A leucine, flanked by acidic residues at the end of a helix, offers a greasy foothold on this target, a transcriptional regulator from Micrococcales. Facing it is a helical minibinder of 68 residues.

Target sequence, possibly one domain of the protein: MAHPRHDLDPALMTPVRLSLLAALAEDQELDFATLRDLIEADDSVVSKGIAHLENLGYVKVTKGYAGARPRTWVTSTVKGRRALERHMNALRAIIGAVDTADYTHTHARRPD

Starting binder: SEEEERNARYERYLNKLVERAKKAKTKEEVEAELEKLEDFYEQLKGILTPDMKEKVFSAMAEVKSLLQ

Backbone model:
């Protein structure tokens, strides 16, 4: 069985891209300013992170308006949400000894 | 939990907006913070818990009180 680190998604190994996709994980649509402020990152870093995730098909970017002002909205795709879940499962599996059902039995079961 | 961590981030954001409104020098600046609270609610109302909705409305009321 291959080690779970091989299931990590390189695109999600940066804190900003992980944070962006996680903030959209409940299938909500957020404008750029709200998303930036929620993850507490600079405009350029957020813009580059969104562009990278869009290129991978993990998010969808929609241009629109709030009143007269142009605004950018971002939502996750099914592909993006599945990628996030796989990445998070890989992280949990790497830590694995803490979260497996076998860990609940380790102290109560003495190895011979 | 993931839900608890998410709600903590939302609450931190709400508190930040209220504090910025309290420090604002003009009514226009206070109104800008209120607009951000309204945008937040409109964007997230489908996933906010009842407790978080109450916190958003409380923040809106607090900021609105600064305009009177």
């Amino acid at each position: 069985m291959a080690h779970p680190r091989h299931d990590l998604d390189p695109a999600l190994m940066t804190p900003v891209r992980l944070s962006l996709l996680a903030a959209l994980a409940e299938d909500q649509e957020l404008d750029f300013a709200t998303l930036r402020d929620l993850i507490e990152a600079d405009d350029s870093v957020v813009s580059k992170g969104i562009a990278h995730l869009e290129n991978l098909g993990y998010v969808k970017v929609t241009k629109g308006y709030a009143g007269a002002r142009p605004r950018t909205w971002v939502t996750s795709t099914v592909k993006g949400r599945r990628a996030l879940e796989r990445h998070m499962n890989a992280l949990r599996a790497i830590i694995g000894a803490v979260d497996t059902a076998d860990y609940t039995h380790t102290h109560a079961r003495r190895p011979d | 939990s993931e839900e608890e961590e998410r709600n903590a981030r939302y609450e931190r954001y709400l508190n930040k907006l209220v504090e910025r409104a309290k420090k604002a020098k003009t009514k226009e600046e206070v109104e800008a913070e209120l607009e951000k609270l309204e945008d937040f609610y409109e964007q997230l109302k489908g996933i906010l818990t009842p407790d978080m909705k109450e916190k958003v409305f409380s923040a809106m009321a607090e900021v609105k009180s600064l305009l009177q």

All structures here are computed, and every verdict on binding is a prediction drawn from scoring a modelled interface, with nothing measured. Each mutant is made from the best binder so far, called the reference, and compared with it.

## Y13R and I47P

The binder's Y13, on helix 1, rests against the target's D37 and L38, while its loop residue I47 touches the target's E26. What happens with Y13R and I47P together?

The mutant is far inferior by the score. It has no reliably predicted pose, so its contacts are unknown. Losing the ring may cost packing and proline may distort the loop, but the two effects cannot be separated.

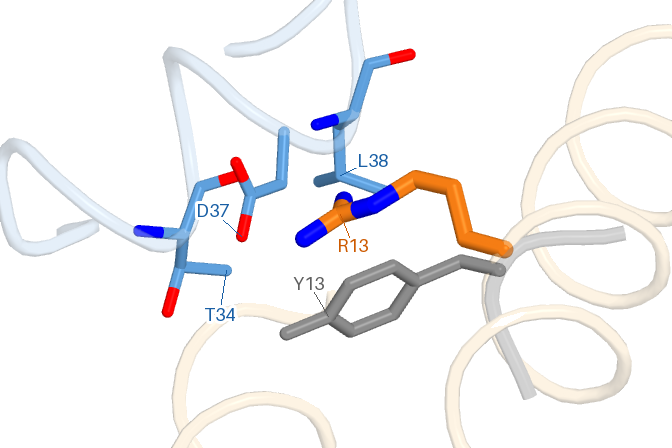
Y13R, laid onto the reference pose near T34, D37 and L38, with the old side chain gray, the new one orange and target residues blue. Each close-up shows one of several predicted models, with close polar atoms joined by dashes; the text goes by what most predictions agree on, which may be fewer bonds.

## Y10P and Y13K

The binder's Y10 and Y13 both lie against the target's L38. How does helix 1 respond to Y10P with Y13K?

The modelled interaction gets much weaker, and again no dependable pose emerges. Both rings leave the leucine at once, and proline tends to break a helix, so either mutation could be responsible.

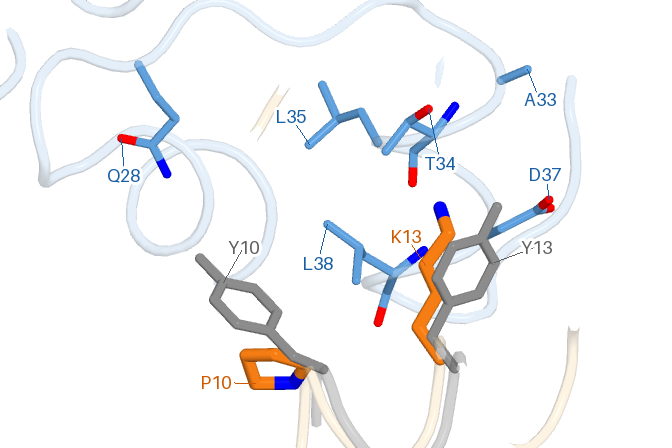
Y10P and Y13K, laid onto the reference pose near the target's T34, D37 and L38.

## E5F and Y13F

On helix 1, E5 has no lasting contact with the target, and Y13 covers the target's D37 and L38. What do E5F and Y13F bring?

The pair is computed to be favorable and becomes the reference. F13 keeps the same partners, F5 makes no consistent contact, and the binder's R9 now meets the target's A23. A ring appears to suit position 13 without its hydroxyl, though neither mutation can claim the gain alone.

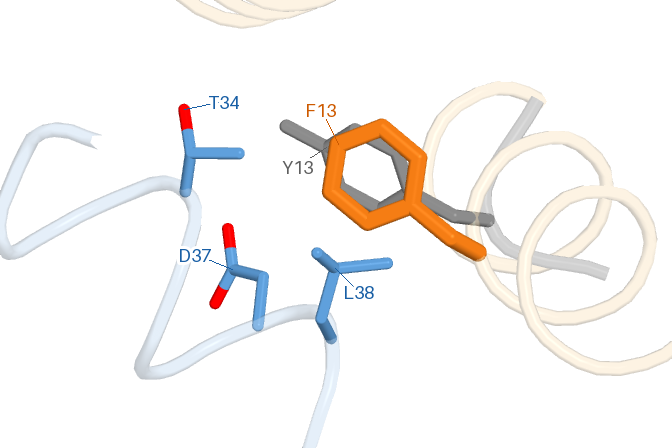
Y13F beside the target's T34, D37 and L38.

## R9Y and K16R

Further along helix 1, R9 leans on the target's A23, and K16 forms a salt bridge with the target's E40. Where do R9Y and K16R lead?

By the score, this mutant is inferior. Y9 nestles against the target's S19, A22 and A23 and hydrogen bonds to S19, while R16 keeps the bridge and adds a bond to the target's D37 backbone. Elsewhere some packing appears, but the binder's R6 and R20 lose salt bridges and its Q43 loses a hydrogen bond. The new contacts may come at the price of a shifted fit.

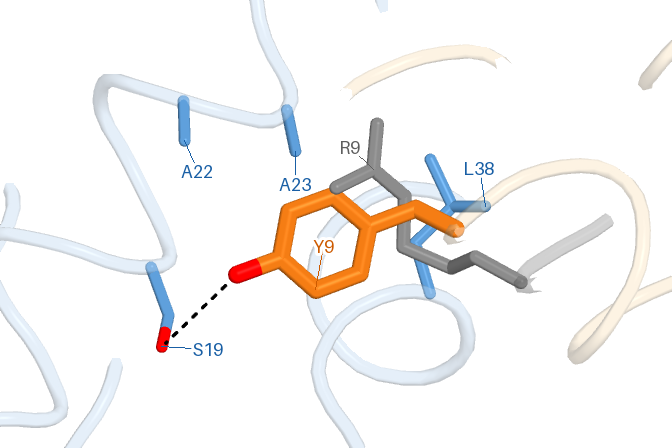
R9Y with the target's S19, A22, A23 and L38.

## R9K and L17M

With R9 still on the target's A23, and the binder's L17 just grazing the target's D37, what do R9K and L17M do?

The score is essentially unchanged, and the reference stays. K9 only brushes the target's L38, M17 settles against D37, and the binder's Q43 gains contact with the target's T34. Small gains and losses may cancel.

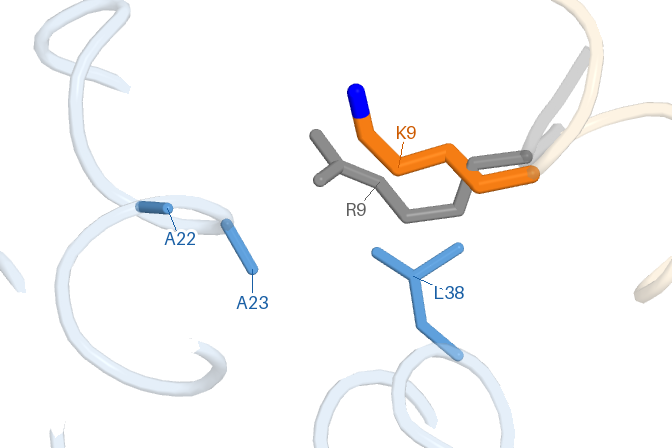
R9K near the target's A22, A23 and L38.

## R20A

R20, on helix 1 of the binder, makes a salt bridge with the target's D37. What follows when R20A shortens it to a methyl group?

The modelled interaction gets stronger, so R20A is carried forward. A20 has no steady partner, and the binder's R9 leaves the target's A23, so the contacts do not explain the gain. Perhaps an exposed salt bridge is worth little here, while alanine supports the helix.

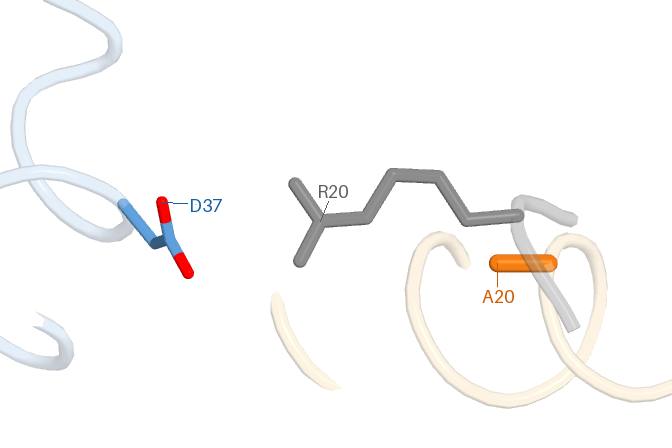
R20A across from the target's D37.

## D51E

The binder's D51 sits on helix 3 with no regular target contact. Does the extra methylene of D51E register?

The mutation is computed to be neutral and is not kept. E51 likewise stays clear of the target, which probably explains the indifference.

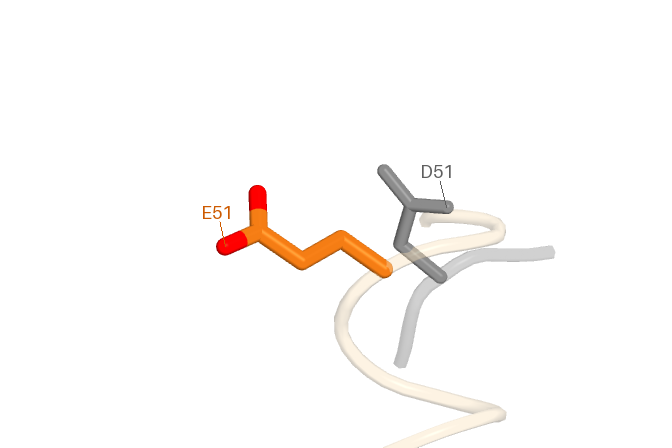
D51E, with no target residue close enough to draw.

## R6Q

On helix 1, R6 lies against the target's E26 and pairs with its charge. How does R6Q, still polar but uncharged, compare?

It is far inferior by the score. Q6 merely skims the target's A22, and a new contact from the binder's R9 to the target's L38 does not compensate. Arginine's reach, its charge, or both seem important here.

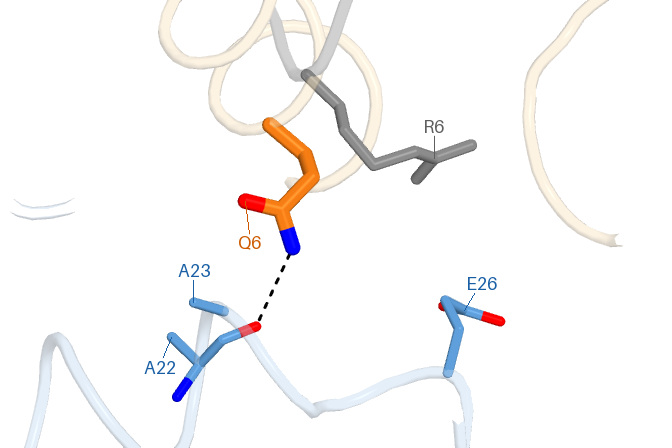
R6Q near the target's A22, A23 and E26.

## R12Y and K16R

The binder's R12 and K16 both form salt bridges with the target's E40, and R12 also presses against it. What is the effect of R12Y with K16R?

The modelled interaction gets weaker. Y12 hardly reaches E40, while R16 lies against it and bonds to the target's D37 backbone. Neither salt bridge survives, plausibly leaving that acid without a good partner.

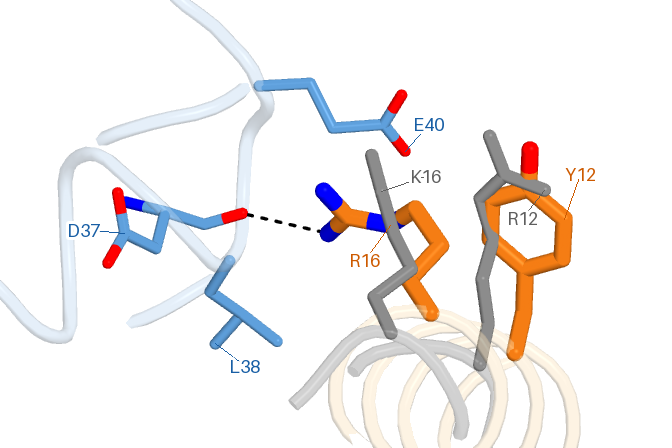
R12Y and K16R facing the target's D37, L38 and E40.

## K16R

What if R12 stays, and K16R alone replaces the lysine that bridges to the target's E40?

The score holds about level, and the reference keeps K16. R16 trades the bridge for packing on E40 and a bond to the target's D37 backbone. This points to R12Y as the cost in the previous mutant and, less directly, to R9Y in the earlier pairing.

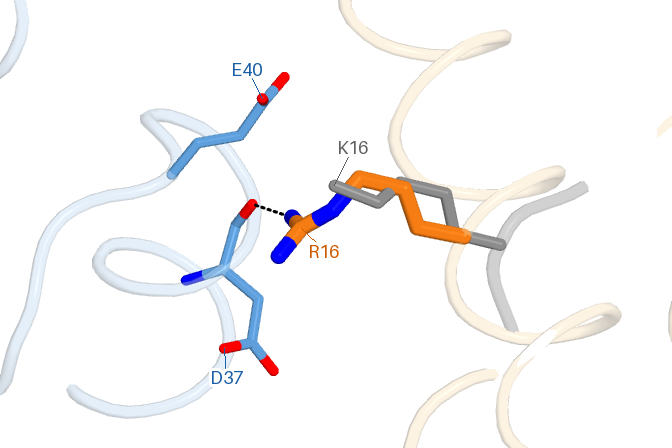
K16R beside the target's D37 and E40.

## E2L

Near the start of helix 1, E2 forms a salt bridge with the target's R92. How does the hydrophobic leucine of E2L fare?

This mutant is superior by the score and takes over as the reference. L2 tucks against the target's A22 and L84, and the binder's F5 joins it on A22. The binder's R6 gives up its bridge to the target's E26, instead touching A23 and bonding to the A22 backbone, while the binder's I47 also leaves E26. Covering this nonpolar patch seems worth more than the lost charge pairs.

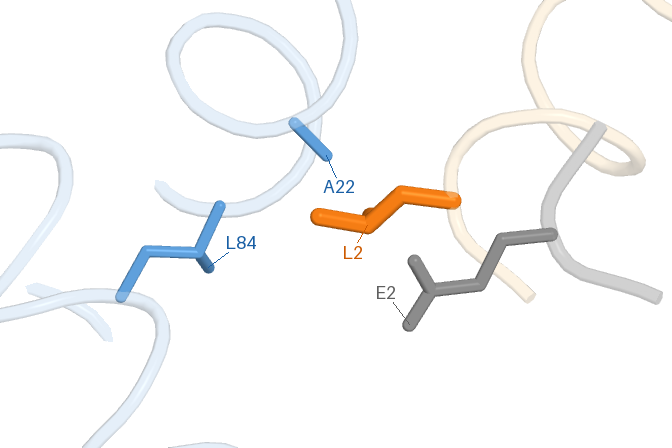
E2L at the target's A22 and L84, with the old binder laid onto the new pose.

## L17R and I47V

The binder's L17 now has no stable contact, and I47, in the loop, rests on the target's Q28. What comes of L17R with I47V?

Together they are computed to be favorable, and both enter the reference. R17 only grazes the target's D37, V47 lightly touches the target's E26 and Q28, and the binder's K36 comes near the like charge of the target's R36. These contacts explain little, and the credit cannot be divided.

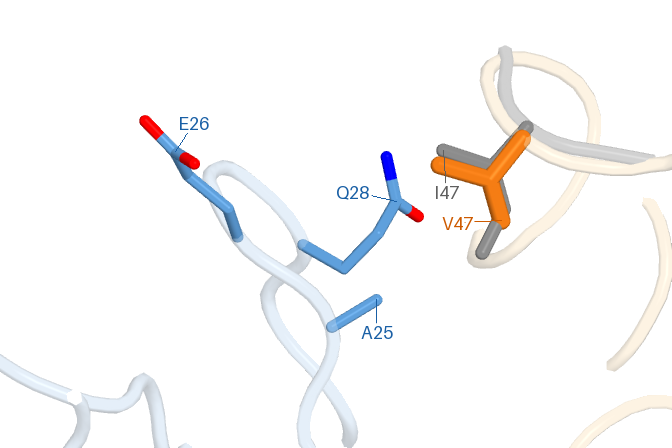
I47V near the target's A25, E26 and Q28.

## F5I and K36R

F5 covers the target's A22, while the binder's K36, on helix 2, bridges to the target's D37 close to the target's R36. What do F5I and K36R change?

The result is inferior by the score. The new arginine has the same charged neighbours as the lysine, but I5 loses A22, and the binder's L2 slips off A22 and L84. New salt bridges from the binder's R6 and R17 do not make up for it. Losing the ring may loosen the start of helix 1, although F5I is not tested alone.

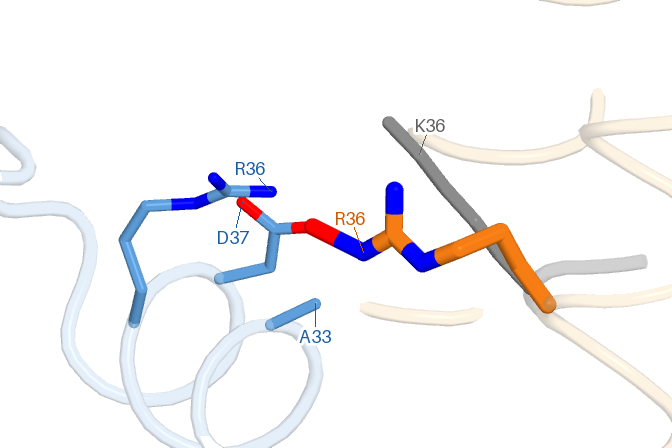
K36R near the target's A33, R36 and D37.

## F13Y

F13 sits on the target's D37 and L38. Does restoring the hydroxyl with F13Y matter?

The modelled interaction stays about as strong, and F13 is retained. Y13 has the same partners, and the binder's K36 moves away from the target's R36. Either ring seems to serve, hinting that E5F contributed to the earlier gain, though in a different background.

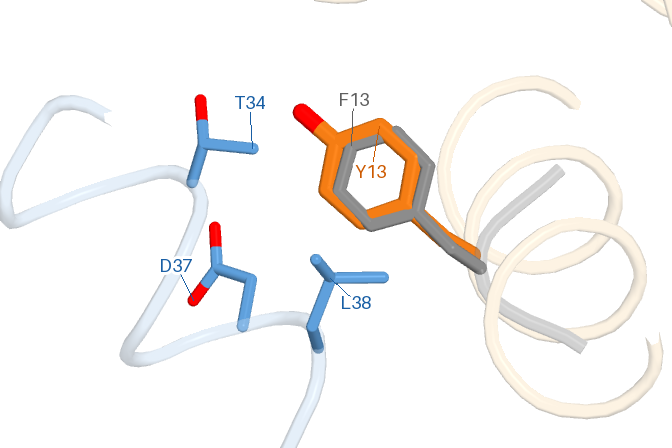
F13Y against the target's T34, D37 and L38.

## G46N

The binder's G46 lies in a loop, without a persistent target contact. What does adding a side chain through G46N do?

No real difference is computed, so glycine stays. N46 finds no steady partner either, and the loop apparently accommodates it.

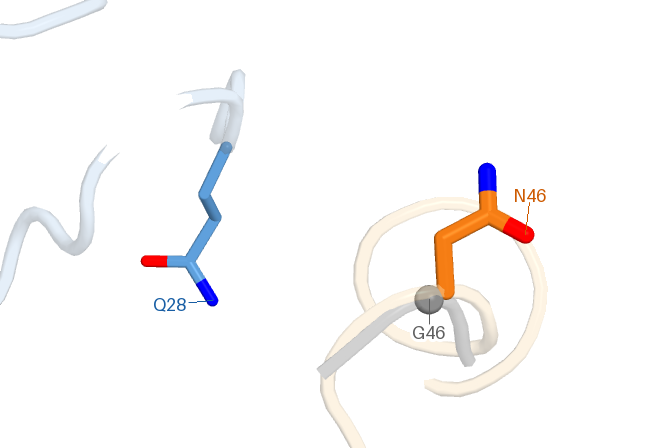
G46N near the target's Q28.

## F5H and F13L

The binder's F5 rests on the target's A22, and its F13 on the target's D37 and L38. How do F5H and F13L perform in their place?

The pair is computed to be highly unfavorable. L13 keeps both partners, but H5 loses A22, and the binder's L2 again leaves A22 and L84, even as salt bridges form elsewhere. The echo of F5I suggests that phenylalanine helps seat this end of the helix, though leucine's smaller surface at position 13 may also cost.

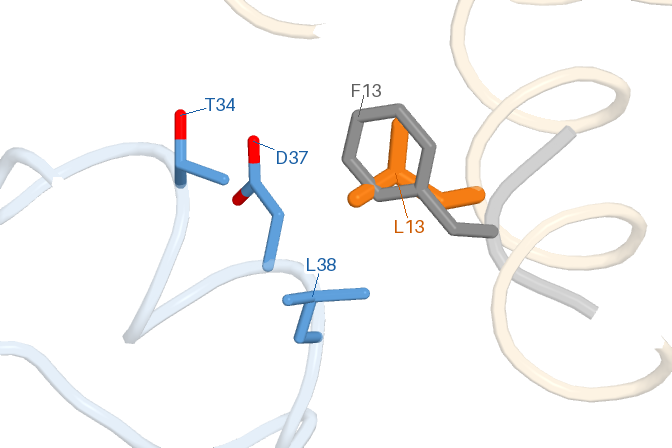
F13L beside the target's T34, D37 and L38.

## Q43F

Q43, on helix 2, lies against the target's L30 and D31, hydrogen bonding to T34 and to both the backbone and side chain of D31. What happens when Q43F puts a ring there?

The modelled interaction gets far weaker. F43 touches the target's L30, D31 and W73 but cannot make those hydrogen bonds, and the binder's L2 and F5 lose their hold on the nonpolar patch. The ring probably strands polar groups and shifts the binder.

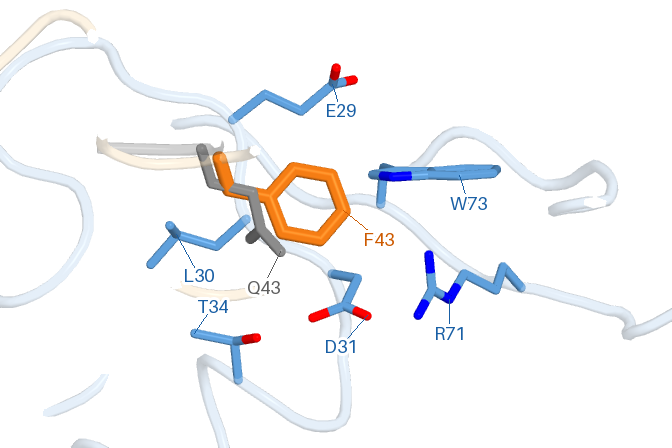
Q43F among the target's L30, D31, T34 and W73.

## What this target wants

The best design carries E2L, E5F, Y13F, L17R, R20A and I47V. It is far superior to the start by the score, and its interface is predicted with confidence.

Final binder: SLEEFRNARYERFLNKRVEAAKKAKTKEEVEAELEKLEDFYEQLKGVLTPDMKEKVFSAMAEVKSLLQ

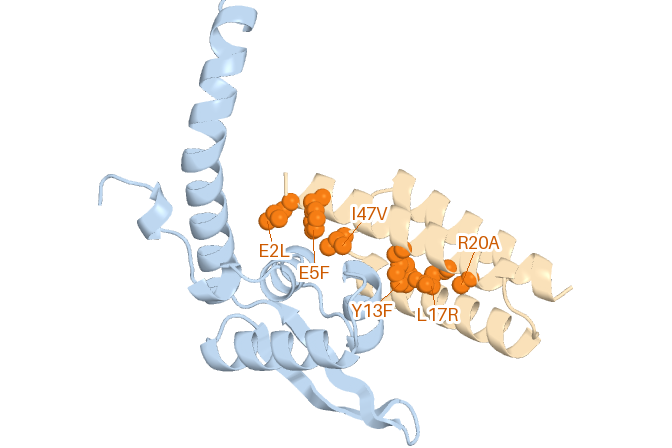
The final complex, with the target pale blue, the binder pale orange and side chains that differ from the start as orange spheres.

The predictions favor hydrophobic cover on two patches: the binder's L2 and F5 at the target's A22, with L2 also reaching L84, and aromatic rings at binder positions 10 and 13 over the target's L38. Position 13 accepts phenylalanine or tyrosine.

Around these, they favor arginine at binder position 6, which finally bonds to the backbone of the target's A22 and L24, and at position 12, opposite the target's E40. The binder's R9 also ends up bridging to E40. On helix 2, the hydrogen bonding amide of Q43 suits the target's D31 and T34, flanked by two untested contacts: the binder's L44 on the target's Q28 and L30, and its D39 paired with the target's R71.

The models argue against R6Q, R12Y and Q43F and, less certainly because mutations came in pairs, against prolines at 10 or 47, tyrosine at 9, charged residues at 13 and replacing F5. They give no reason to chase every salt bridge, since the designs that give up those at binder positions 2 and 20 are predicted to bind better.